Designing a Minibinder Against the Transcriptional Repressor NrdR

The target was the transcriptional repressor NrdR from Candidatus Berkelbacteria.

Target sequence: MSLRRNMICPRCRKTTYVIDSRDIDCDAIRRRRECSACSYRFTTYERIEPIKLTVVKKDGTKQPYQREKIIHGILRAVEKSKVDRHQVEQLTDAIEQDLLACDIHEISTQKIGSIVLRYLCKVDDVACLRFSSVYKEFTTLKSFEKEMSKLQGKKQGVR

Starting binder sequence: GSPMEELIRILLRVEIWLKAKGYSMEQILLIVKDVTAALAPFVGEKKAKLILTILTEFFKEEWDKIDTSKPLDELVEKYFKKFMGYGAKRGLN

All structures and binding effects described here were computed rather than measured.

Round 1. With F42T, predicted target engagement was comparable to that of the starting design. In the binder's second helix, Phe42 had rested against target Thr139, Thr140 and Leu141. Threonine reached only Leu141, although a new contact between binder Leu7 and that same leucine may have compensated. The edit was not kept.

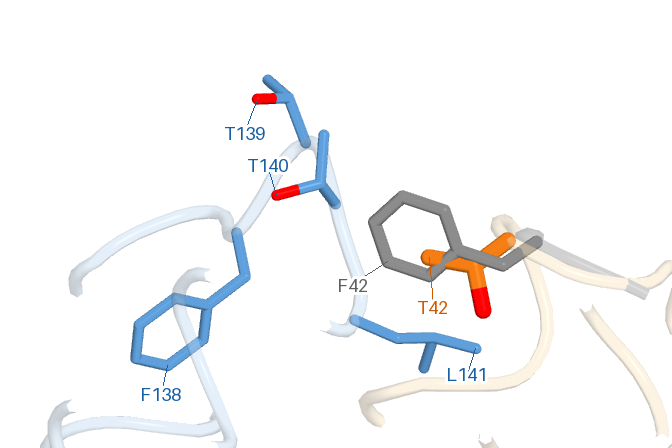
F42T, with the old side chain gray, the new one orange, and target Phe138, Thr139, Thr140 and Leu141 blue. The close-ups each come from a single predicted structure, whose polar contacts are dashed; a bond that most other predictions lack is treated as absent in the text.

Round 2. Under L39M, in the second helix, computed affinity did not move appreciably. Methionine lay against target Leu141 and Phe144 just as leucine had, suggesting that either nonpolar side chain could cover this hydrophobic patch. The binder retained Leu39.

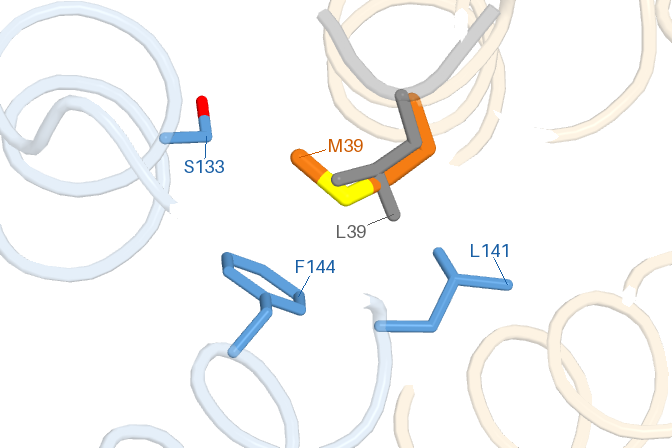
L39M beside target Ser133, Leu141 and Phe144.

Round 3. The F42L variant was predicted to bind better, and became the best design so far. Leucine touched target Thr139, Thr140 and Leu141, the same partners as phenylalanine. A branched aliphatic chain may have fitted this junction of loop and helix more comfortably than a ring, but the contacts alone did not explain the gain.

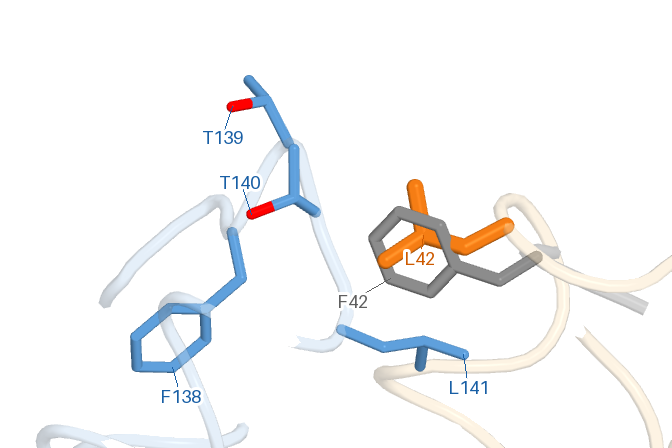
F42L beside target Phe138, Thr139, Thr140 and Leu141.

Round 4. Modelled in complex with the target, the variant combining E6L and V35I was a far stronger binder. In the first helix, binder Leu6 kept the glutamate's contact with target Leu141 and added Lys142. In the second, binder Ile35 met target Phe144, as valine had. Elsewhere, binder Leu7 gained target Leu141, while binder Val14 lost target Leu129. More nonpolar surface around Leu141 and Phe144 plausibly helped, but neither edit was tried alone. Both were carried forward.

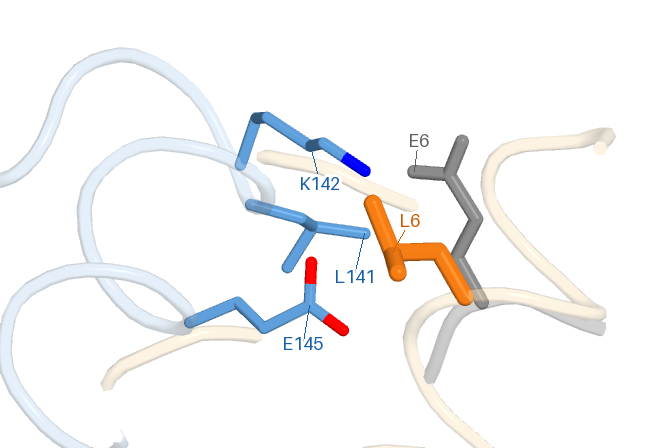
E6L beside target Leu141, Lys142 and Glu145.

Round 5. What A38W did to predicted binding, relative to the best design so far, was reduce it sharply. Ala38, in the binder's second helix, had sat against target Ser133, and tryptophan touched Arg130 as well. Binder Leu7 lost target Leu141, and binder Trp17 and Lys21 lost target Val126, suggesting that the bulky ring disturbed the seating of the first helix. The edit was discarded.

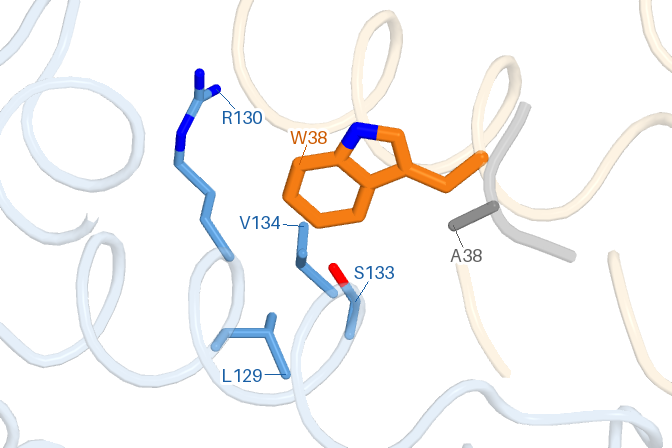
A38W beside target Leu129, Arg130, Ser133 and Val134.

Round 6. The prediction for L42S was a loss in affinity. Serine formed a hydrogen bond to the backbone of target Thr139 and still touched Leu141, but gave up leucine's packing against Thr139 and Thr140. The new bond apparently did not repay what so small a side chain surrendered, though contacts also shifted around target Val126. The binder kept Leu42.

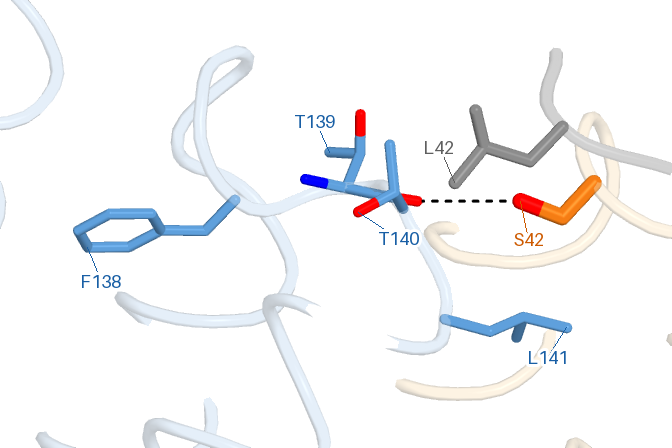
L42S beside target Phe138, Thr139, Thr140 and Leu141.

Round 7. With A38S, modelled engagement was comparable to that of the best design so far. Serine preserved the contact with target Ser133, while binder Gln27 lost its contact with target Lys80. Set beside the tryptophan result, this suggested that size mattered more than polarity here. Alanine stayed.

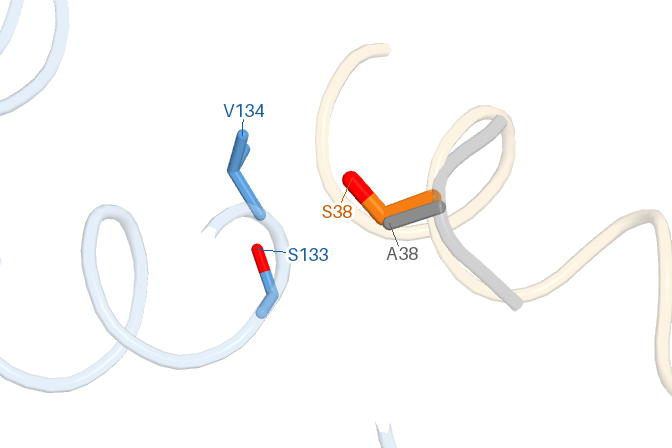
A38S beside target Ser133 and Val134.

Round 8. Under P3R, expected affinity stayed about level. At the start of the binder's first helix, proline and arginine alike only grazed target Leu141, so the added charge probably had little to act on. The edit was not adopted.

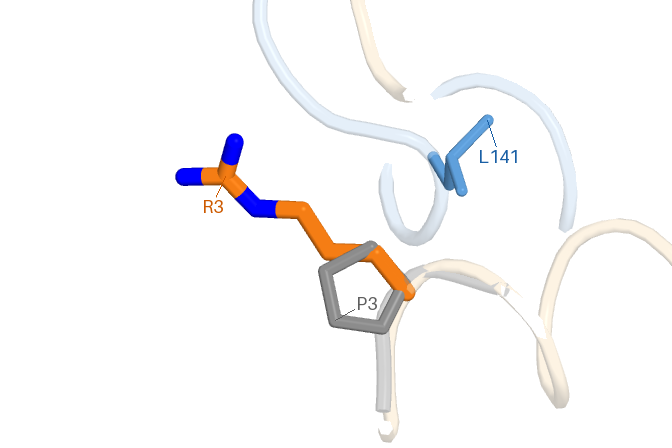
P3R beside target Leu141.

Round 9. The L7K variant was predicted to bind far worse and was dropped. Leu7, in the binder's first helix, had leaned on target Leu141. The variant could not be placed reliably on the target, leaving its contacts unknown. A likely cause was the cost of stripping water from a charged group at a hydrophobic surface, though the binder's own fold might also have suffered.

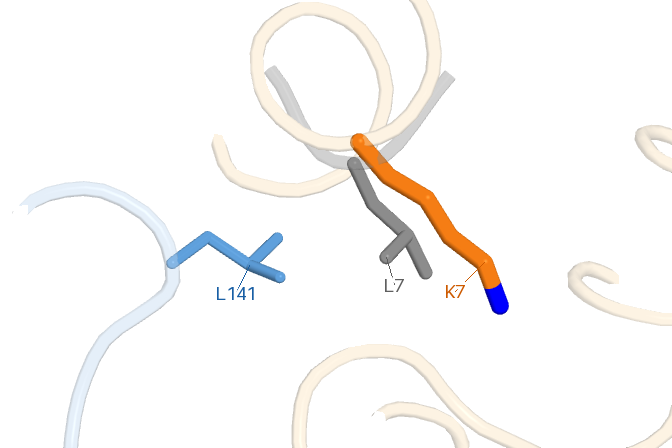
L7K beside target Leu141.

Round 10. In the modelled complex, the I31A variant appeared to be a much stronger binder, and it became the best design so far. Ile31, in the binder's second helix, had pressed against target Arg130, whereas alanine only brushed Arg130 and Val126. Binder Val14, Trp17 and Lys21 gained contacts with target Met148, Leu151 and Asp125, respectively, while a few others disappeared, including a hydrogen bond from binder Arg13 to target Gln152. Removing bulk may have let the helices settle more favorably.

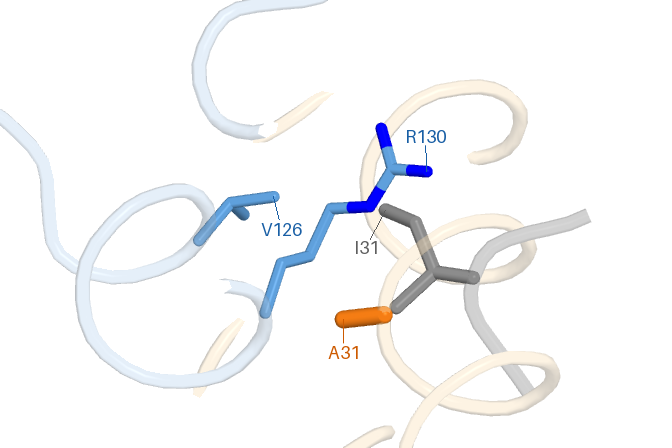
I31A beside target Val126 and Arg130.

Round 11. The effect of R13P on computed binding was to reduce it. Binder Arg13 had lain along target Gln152, which proline scarcely reached. Proline also lacks the backbone amide hydrogen that sustains a helix, so it may have distorted the first helix. Arginine was retained.

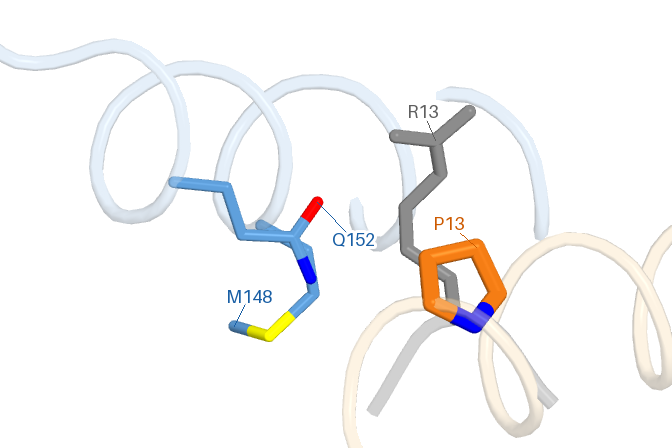
R13P beside target Met148 and Gln152.

Round 12. For L42N, the prediction was no real difference in affinity. Asparagine kept target Leu141 but lost Thr139 and Thr140. New interactions elsewhere, binder Leu7 with target Leu141 and a hydrogen bond from binder Gln27 to target Asp124, may have offset this and other losses. Leucine stayed, although the position evidently could tolerate some polar residues.

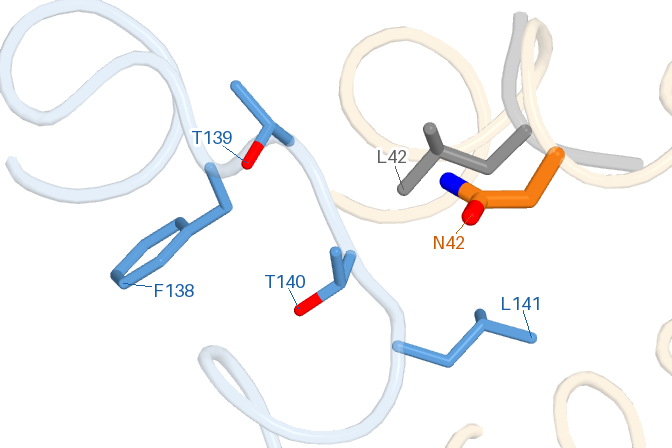
L42N beside target Phe138, Thr139, Thr140 and Leu141.

Round 13. With V14R and L30R together, predicted engagement was greatly reduced. Val14, in the binder's first helix, had touched target Met148, and Leu30, in its second, had touched target Glu79, Lys80 and Arg130. No dependable arrangement of the new complex emerged. One arginine would have faced a nonpolar residue and the other two positive charges, so either or both could have been responsible. Neither was kept.

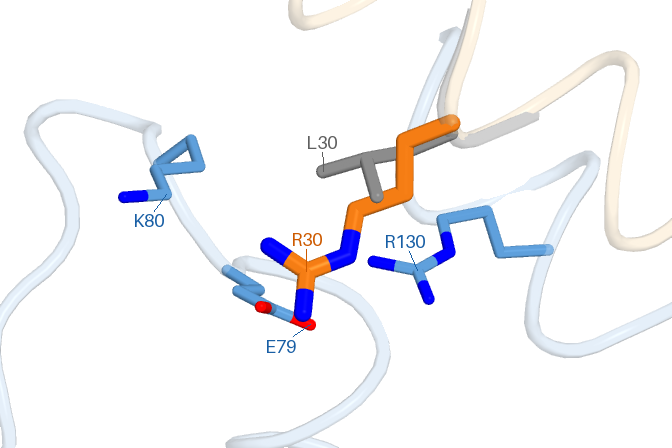
L30R, laid onto the earlier design's pose, beside target Glu79, Lys80 and Arg130.

Round 14. Under L6R, modelled affinity held steady. Arginine maintained the contact with target Leu141 and formed a salt bridge with Glu145, but it traded packing against Lys142 for a close approach of like charges. Attraction and repulsion may have roughly cancelled. The binder retained Leu6.

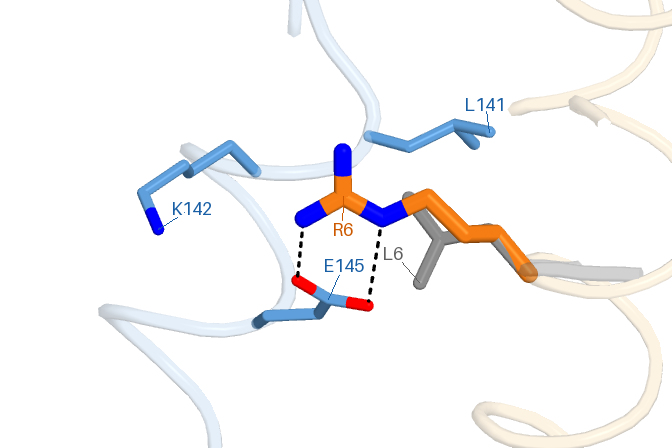
L6R beside target Leu141, Lys142 and Glu145.

Round 15. The K21R variant was expected to bind about as well as the best design so far. Near the end of the binder's first helix, arginine preserved lysine's salt bridge with target Asp125, but its packing shifted to the positively charged target Lys155. The longer cation seemed to offer no net advantage and was not adopted.

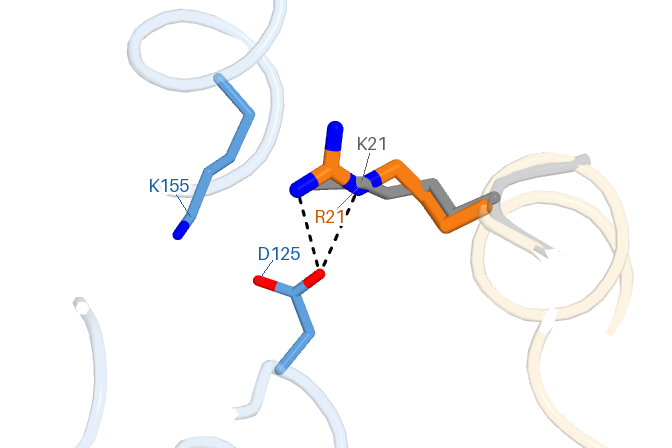
K21R beside target Asp125 and Lys155.

Round 16. Modelled with the target, the W17F variant seemed no different as a binder. In the first helix, phenylalanine kept tryptophan's contacts with target Leu151 and Gln152 and exchanged Asp125 for Met148. Either aromatic ring apparently covered this surface adequately, and tryptophan remained.

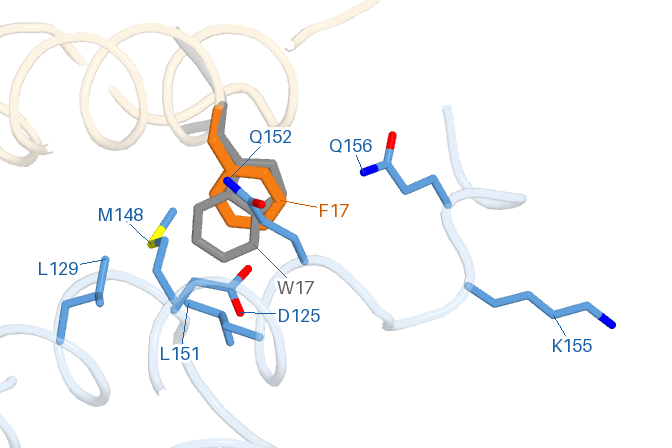
W17F among target residues including Asp125, Met148, Leu151 and Gln152.

Round 17. What D34E did to predicted binding was reduce it severely. Asp34, in the binder's second helix, had formed salt bridges with target Arg76 and Arg130. Glutamate kept both and also touched Val134, so the local contacts did not explain the drop. Its extra methylene may have displaced the surrounding interface: binder Tyr23 shifted a hydrogen bond from target Asp125 to Asp124, and binder Gln27 and Ile35 lost target Val126 and Leu129, respectively. The edit was discarded.

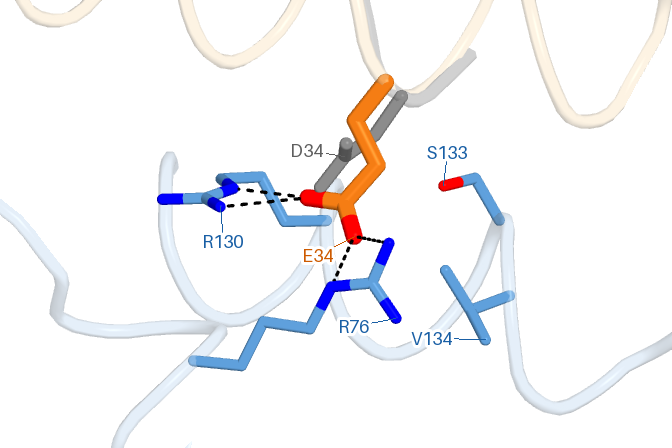
D34E beside target Arg76, Arg130, Ser133 and Val134.

The best design overall came from round 10. It carried E6L, I31A, V35I and F42L, and was predicted to bind far better than the starting design, with a confidently modelled interface.

Final binder sequence: GSPMELLIRILLRVEIWLKAKGYSMEQILLAVKDITAALAPLVGEKKAKLILTILTEFFKEEWDKIDTSKPLDELVEKYFKKFMGYGAKRGLN

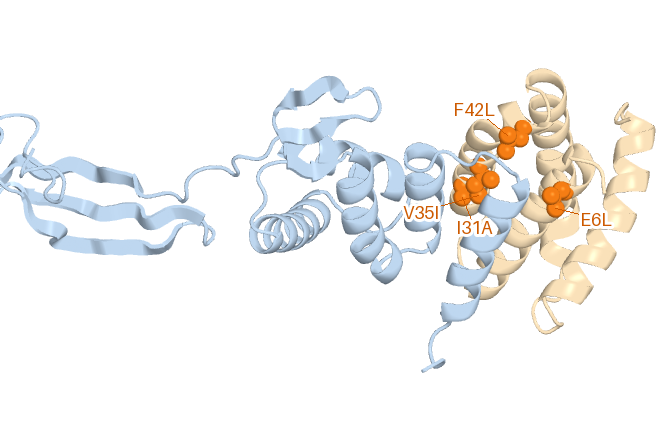
The final complex, with the target pale blue, the binder pale orange and the side chains that differ from the start as orange spheres.

The predictions favored a binder that covered target Leu141 and Phe144 with nonpolar side chains, here Leu6, Ile10, Ile35, Leu39 and Leu42. Methionine was tolerated at binder position 39, and arginine at position 6. At position 42, leucine outperformed phenylalanine and serine, although asparagine matched it in a later design. Either aromatic residue tried at binder position 17 suited target Leu151 and Gln152.

Complementary charges accompanied this packing: lysine or arginine at binder position 21 for target Asp125, and aspartate at position 34 for target Arg76 and Arg130. Against the target helix bearing Arg130 and Ser133, the models preferred small binder residues, alanine at 31 and alanine or serine at 38.

The predictions argued against a bulky ring at binder position 38, glutamate at 34, proline at 13, lysine at 7, and the pair of arginines at 14 and 30.